Interviewer: The target is a PTS EIIB type-2 domain-containing protein from Bacillota, possibly just one domain of it: MKIACVCAMGLGSSLILRMTVETALKQLHMKDVEVEVVDTSTARGSQADIIVSSHSFCEQLSDMGVAMIEVVNYTDANYIKEQLQKILFAQ

The starting antibody Fv, numbered sequentially along its heavy (H:) and light (L:) chains, is: VH: EVQLQQSGAELVKPGASVKLSCTASGFTDDDYLIHWVKQRPEKGLEWIGRIAPEDGETKYDPKFQDKATITADTSSNTAYLQLSSLTSEDTAVYYCAGEDESPWDYWGQGTTLTVSS VL: DIQMTQSPASLSASVGETVTITCRASGNLFNFVAWYQQKQGKSPQLLVYNAKKLGDGVPSRFSGSGSGTQYSLKINSLQPEDFGSYYCQHDTGELSTFGGGTKLEIK

The two are predicted to dock like this:
């Protein structure tokens, strides 16, 4: 499984978002999950199963048909954990 | 080499409670998981729940939330499954299984629980 | 809650045949699928995890495939020791669900 964090390149917030996603995955005891940070153009070619980003970027990518986690607080690991649980179990 | 050793067979009366044990050895990481699985005679496997012994966090299948309580004692590397208000539907073999690097590579030998009048 | 449907429920085959067991889910499992073999009176043993990876010591005649909502276990060149029950499982470390099982009988 692959998760793409879509951020503006070169910002510290992209590292924070990646770390927050990785913290949530560890709390879920999930293994063999690839997490990468990409921009919007790279995200379209990434073959990600889940996109984690701001409202603005999630809207730009909404045509991809990929599950989205829209984040307001980039440090909120509990929120990302809850959204991952919904995607994995609320089918 | 990981090993999971389960407690011996139990014969109990309806309405009682029982506490089954699963002692783990050989895990290299502290963040391993212990799962509990029920198998009634000639039936499939049913996941009951799991515990992360490092922090005591538990998760349960909703149908077992009022039946089962999973605990762990890190000093003895032992996980426990407590089953309450026993009925004949609780007659089964109960397995523990361990997860660290690979999903559920290690299984205990099973504990037979018989609930009979 | 994800529902798992395993088929067939039972299967008879001859030594040397190739068999396929299928597991269907009500939602995307994201390759978090494992397969287990259980011989009568014994604990289950892991065959395949993450949909396609073989467990340690598992013969190469076993293989897993699939994606999304449908996954399969294939046994090439069936051996007498392959008789028993087989289960698929969805497991993420948070929650787990087993398929109903397949009883494989060797003719």

Designer: Every structure and binding effect here is a computational prediction, not a measurement.

Interviewer: H:L33 in CDR-H1 packs against target H29, and H:D100 in CDR-H3 grazes target K31. Does H:L33->F + H:D100->W help or hurt?

Designer: It hurts badly in the prediction, and no reliable pose emerges. Two bulkier side chains may crowd that target loop, but I can't separate their effects.

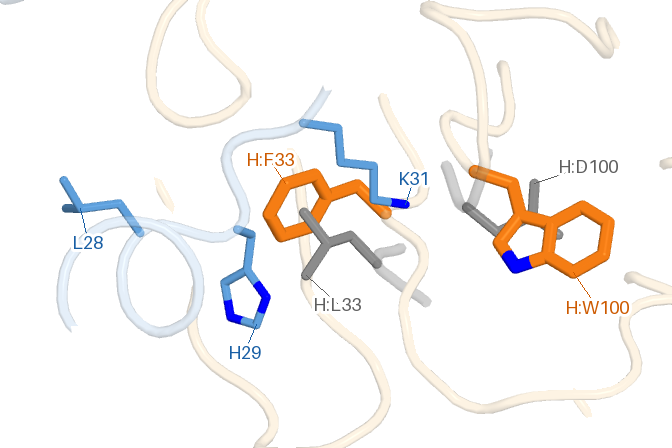
H:L33->F + H:D100->W near target L28, H29 and K31, with old side chains gray, new ones orange and target residues blue. Here and below, any dashes link polar atoms that lie close in one sampled model; the discussion ignores those that don't recur across predictions.

Interviewer: L:F30 in CDR-L1 rests against target M1, D49, I87 and L88. Any binding penalty from L:F30->I?

Designer: Yes, a large predicted penalty, with no dependable docking. Isoleucine is still hydrophobic, so this patch probably needs the ring's reach and flat shape too.

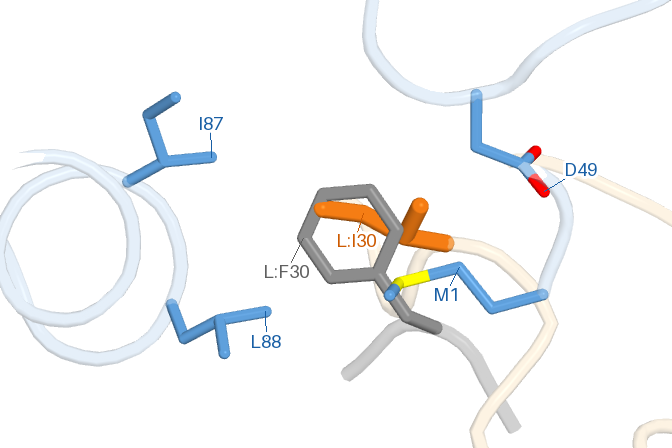
L:F30->I beside target M1, D49, I87 and L88.

Interviewer: H:R50 in CDR-H2 only brushes target H29. Relative to the running best, would H:R50->S be expected to raise or lower binding?

Designer: It's expected to lower it sharply. The binder can't be placed with confidence, and such a faint contact doesn't explain the loss.

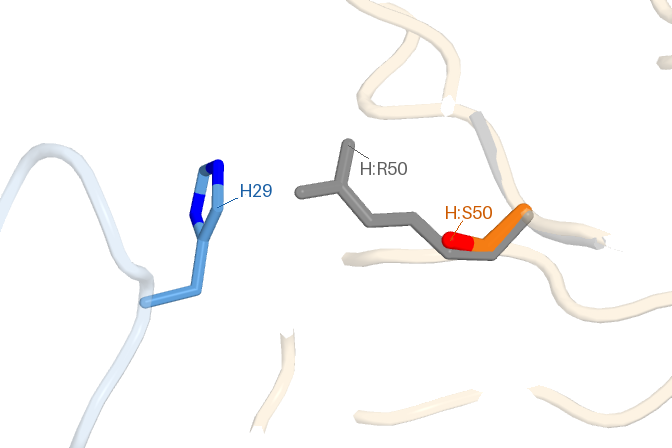
H:R50->S, overlaid on the earlier pose, near target H29.

Interviewer: Is the L:F30->R mutant, which replaces that ring against target M1, D49, I87 and L88, predicted to bind more strongly?

Designer: No, it's predicted to bind more weakly, though the drop is smaller than with isoleucine. The pose is uncertain. Arginine has reach and might pair with target D49, but its charge probably suits the hydrophobic neighbors poorly.

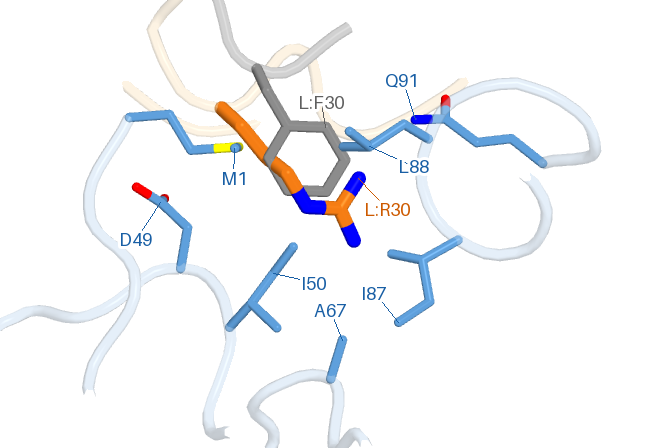
L:F30->R with target residues including M1, D49, I87 and L88.

Interviewer: H:A52 in CDR-H2 skims target H29, H:D100 skims K31, and L:F30 covers the M1 patch. Could H:A52->H + H:D100->G + L:F30->M boost predicted binding?

Designer: No, it's predicted to reduce binding greatly, and no convincing complex forms in the model. Losing the phenylalanine is a plausible cause, though the other changes may contribute.

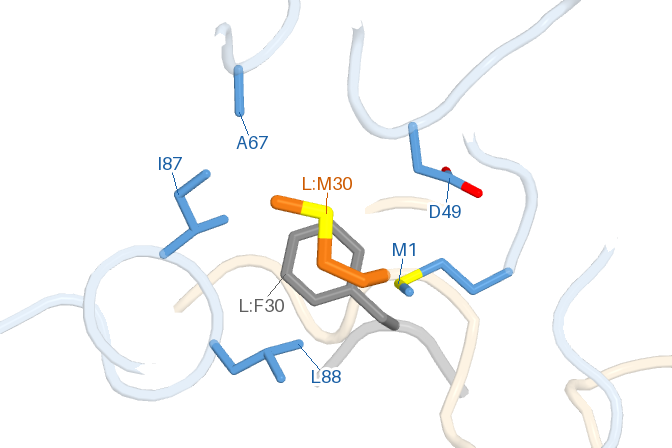
L:F30->M with target M1, D49, A67, I87 and L88.

Interviewer: L:T92 in CDR-L3 packs against target F89, while H:A52 lightly touches H29. Does H:A52->M + L:T92->D help or hurt?

Designer: It's predicted to hurt a great deal, leaving no trustworthy pose. A carboxylate beside a phenyl ring could be costly, as could extra bulk near H29.

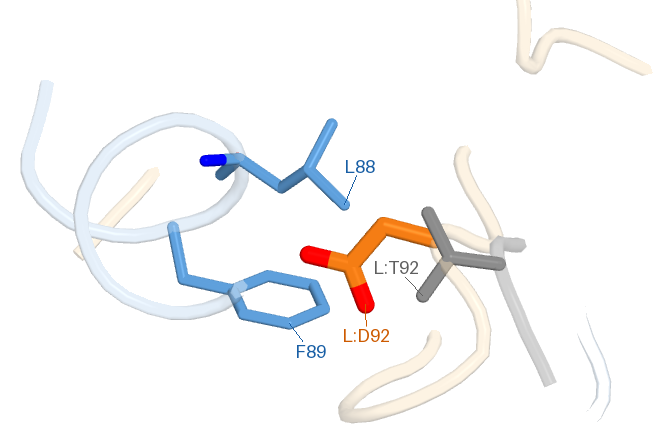
L:T92->D, overlaid on the earlier pose, near target L88 and F89.

Interviewer: H:D100 grazes target K31, H:E101 has no stable target contact, and L:E94 in CDR-L3 lies against L28 and F89. Any penalty from H:D100->E + H:E101->W + L:E94->S?

Designer: None predicted, and no bonus either. H:E100 still grazes K31, H:W101 brushes K31 and D32, and L:S94 keeps F89 but loses L28. Elsewhere, H:D31 gains a salt bridge to K31 and H:A52 settles against H29. Gains and losses may cancel, so the starting design remains the running best.

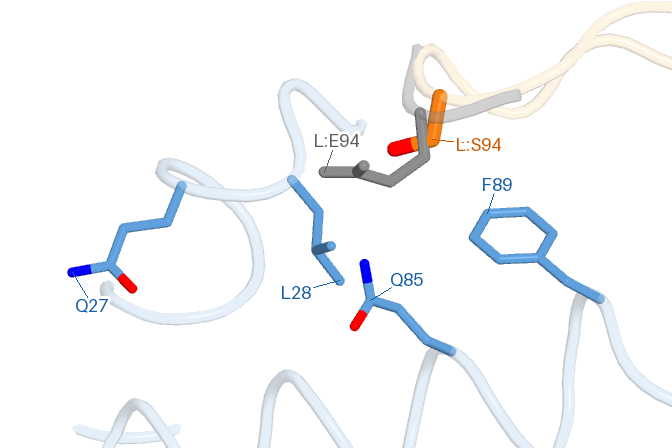
L:E94->S near target Q27, L28, Q85 and F89.

Interviewer: H:L33 and H:R50 adjoin target H29, and L:F30 sits on the M1 patch. Would H:L33->Y + H:R50->Y + L:F30->Y be expected to raise or lower binding?

Designer: Lower it by a lot, according to the prediction, with no clear pose. Tyrosine preserves the ring at L:30, but this combination can't tell us whether its hydroxyl is tolerated.

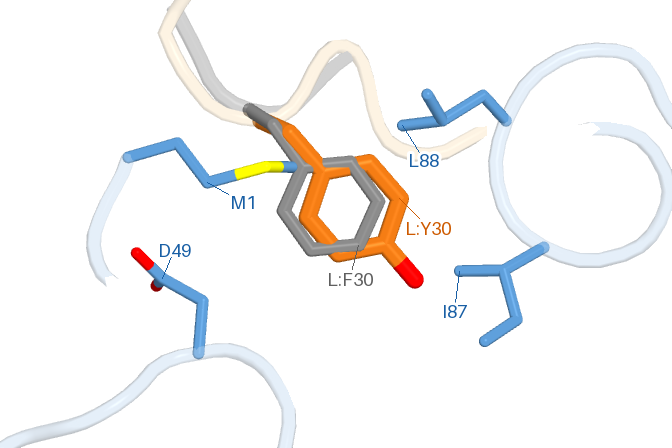
L:F30->Y beside target M1, D49, I87 and L88.

Interviewer: H:D100 lightly meets target K31, L:E94 contacts L28 and F89, and L:L95 also contacts F89. Is H:D100->V + L:E94->W + L:L95->Y predicted to bind more strongly?

Designer: No, it appears comparable, so it isn't kept. H:V100 makes a backbone hydrogen bond with K31, L:W94 spreads over L28, M30, Q85, L88 and F89, and L:Y95 stays on F89. However, L:K53 loses its salt bridge to target D32, which may offset the extra packing.

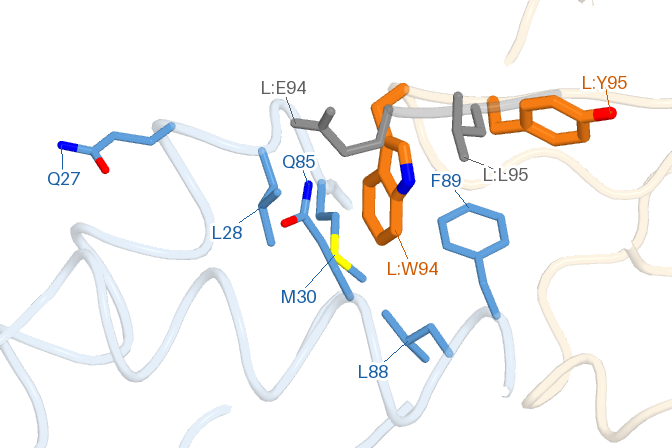
L:E94->W + L:L95->Y among target L28, M30, Q85, L88 and F89.

Interviewer: L:N50 in CDR-L2 hydrogen-bonds to target D32, H:R50 brushes H29, and L:F30 covers the M1 patch. Could H:R50->Q + L:F30->I + L:N50->E boost modelled binding?

Designer: No, predicted binding falls steeply and the docking is unreliable. L:F30->I already does that alone. Glutamate might also repel D32, but this mutant doesn't isolate that effect.

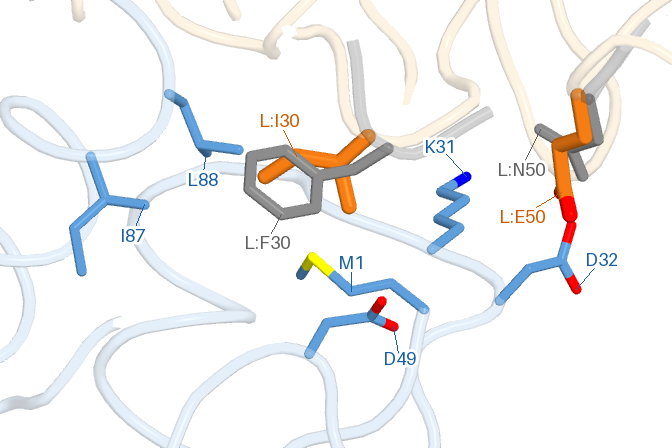
L:F30->I + L:N50->E, overlaid on the earlier pose, near target M1, D32, D49, I87 and L88.

Interviewer: Does H:R50->K, at that light contact with target H29, help or hurt?

Designer: It hurts severely in the model, again without a credible pose. Positive charge alone seems insufficient. Arginine's particular shape or hydrogen bonding may support the binder's own loops.

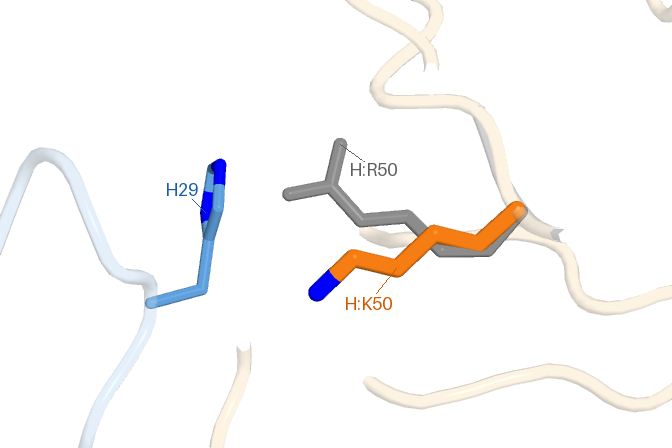
H:R50->K, overlaid on the earlier pose, near target H29.

Interviewer: Neither H:W104 in CDR-H3 nor L:L29 in CDR-L1 has a lasting target contact. Any penalty from H:W104->M + L:L29->A?

Designer: None; it's a large predicted bonus, and this becomes the running best with both changes. Neither new residue holds onto the target, so direct contacts don't explain it. Smaller side chains might let the loops settle differently, including the one carrying L:F30, but I can't credit either change alone.

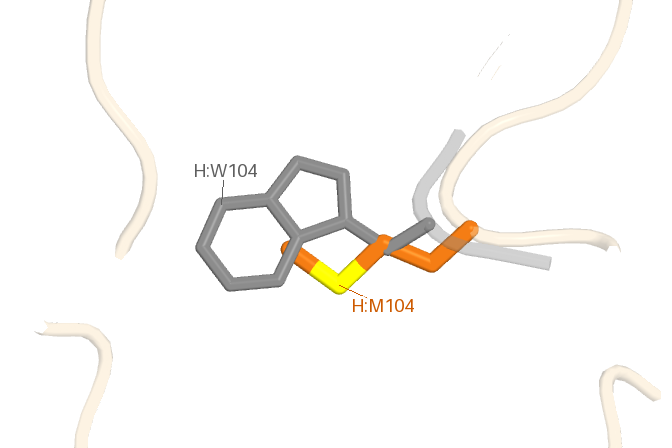
H:W104->M, with no target residue close enough to draw.

Interviewer: In this running best, H:E57 in CDR-H2 hydrogen-bonds to target H29. Would H:E57->D be expected to raise or lower binding?

Designer: Neither; it's expected to leave binding about the same, and it isn't kept. The shorter aspartate only grazes H29, while L:E94 picks up packing against target L28. That hydrogen bond seems dispensable.

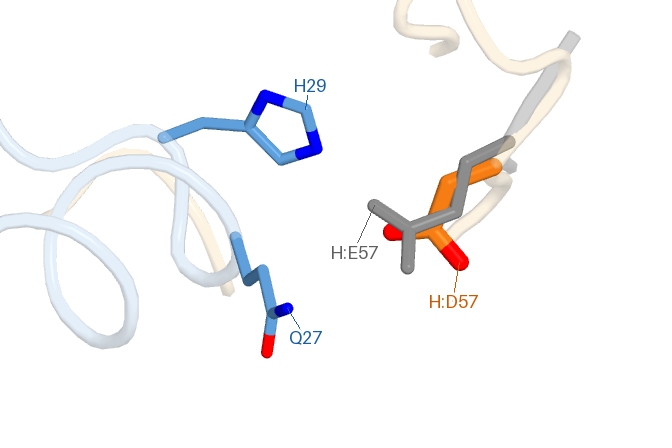
H:E57->D near target Q27 and H29.

Interviewer: H:A52 now packs against target H29, and the framework residue L:Y49 brushes D32. Is H:A52->L + L:Y49->F predicted to bind more strongly?

Designer: No, it's predicted to bind more weakly. Both new residues keep the same contacts, so there's no obvious explanation. Leucine may fit too tightly, or the tyrosine hydroxyl may matter.

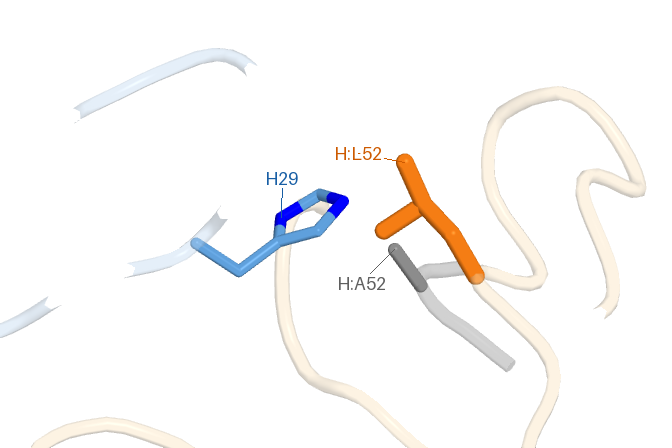
H:A52->L beside target H29.

Interviewer: H:R50 still only skims target H29. Could H:R50->G boost predicted binding?

Designer: No, computed binding drops substantially. Glycine loses that touch, although H:D31 gains a backbone hydrogen bond with target K31. Together with serine and lysine, this suggests a structural role for the arginine.

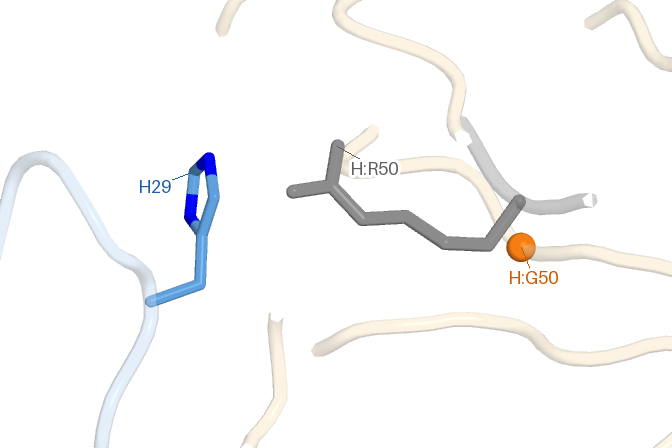
H:R50->G near target H29.

Interviewer: L:E94 packs against target F89 in the running best. Does L:E94->V help or hurt?

Designer: It helps, by the prediction, and joins the running best. Valine contacts target L28 and M30 as well as F89. Replacing a charge with a compact hydrophobic group probably suits this nonpolar patch. Serine and tryptophan come only in mixed, neutral mutants on the starting design, so they aren't direct comparisons.

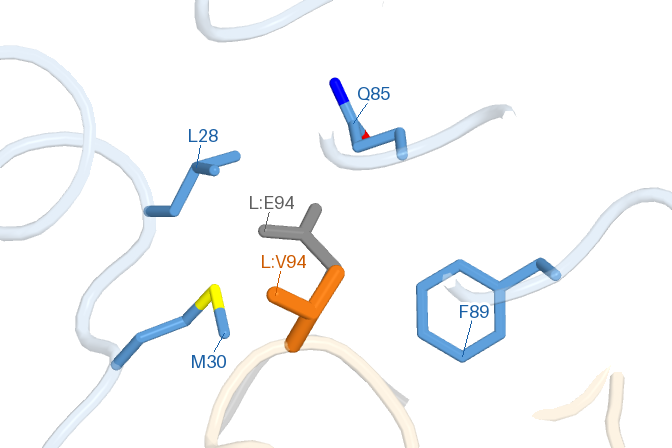
L:E94->V among target L28, M30, Q85 and F89.

Interviewer: H:E57 now grazes target Q27 and H29, while H:D105 in CDR-H3 and L:D91 in CDR-L3 have no stable target contact. Any penalty from H:E57->D + H:D105->G + L:D91->I?

Designer: None; it's a predicted bonus, and all three changes are kept. H:D57 packs against H29, while H:G105 and L:I91 stay off the target. L:D1 gains a backbone hydrogen bond with target Q91, L:S26 also hydrogen-bonds to Q91, and L:I2 meets F89. Meanwhile, L:F32 loses V33 and L:T92 loses F89.

The binder seems to shift slightly. H:E57->D alone is neutral in the earlier background, so removing the two aspartates may matter, but that remains an inference.

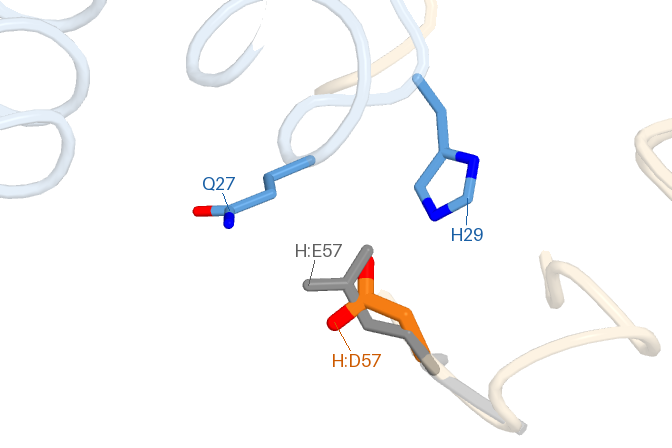
H:E57->D near target Q27 and H29.

Interviewer: Which design comes out best overall?

Designer: That one, carrying H:E57->D + H:W104->M + H:D105->G + L:L29->A + L:D91->I + L:E94->V. Its modelled interface is confident, and it's predicted to bind far better than the start: VH: EVQLQQSGAELVKPGASVKLSCTASGFTDDDYLIHWVKQRPEKGLEWIGRIAPEDGDTKYDPKFQDKATITADTSSNTAYLQLSSLTSEDTAVYYCAGEDESPMGYWGQGTTLTVSS VL: DIQMTQSPASLSASVGETVTITCRASGNAFNFVAWYQQKQGKSPQLLVYNAKKLGDGVPSRFSGSGSGTQYSLKINSLQPEDFGSYYCQHITGVLSTFGGGTKLEIK

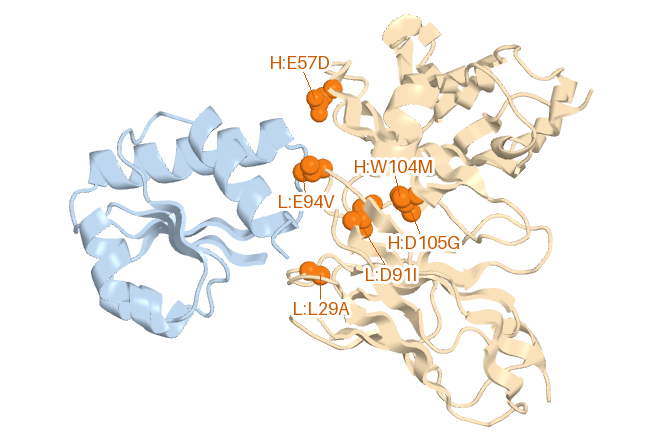
The whole final complex, with the target pale blue, the binder pale orange and side chains that differ from the start as orange spheres.

Interviewer: What does this target want from a binder?

Designer: The predictions favor hydrophobic packing from the light chain. L:F30 covers target M1, D49, I87 and L88, with L:F32 alongside on M1, M30 and L88. A compact nonpolar L:V94 meets L28, M30 and F89, and L:I2, L:H90 and L:L95 also surround F89.

The target's H29 to D32 loop takes more polar partners. H:D55 hydrogen-bonds to H29, with H:L33, H:A52 and H:D57 packed around it. H:D31 forms a salt bridge to K31, and H:D100 makes a backbone hydrogen bond with it. L:N50 and the positive L:K53 hold D32. At the target's C-terminus, L:D1 and L:S26 hydrogen-bond to Q91.

The predictions argue against replacing L:F30 or H:R50, despite the arginine's faint contact. More tentatively, they discourage added bulk at H:33 and H:52, and acidic side chains beside target F89 or D32. They also favor exploring loop residues that stay off the target, since the largest predicted gain comes from making a pair of those smaller.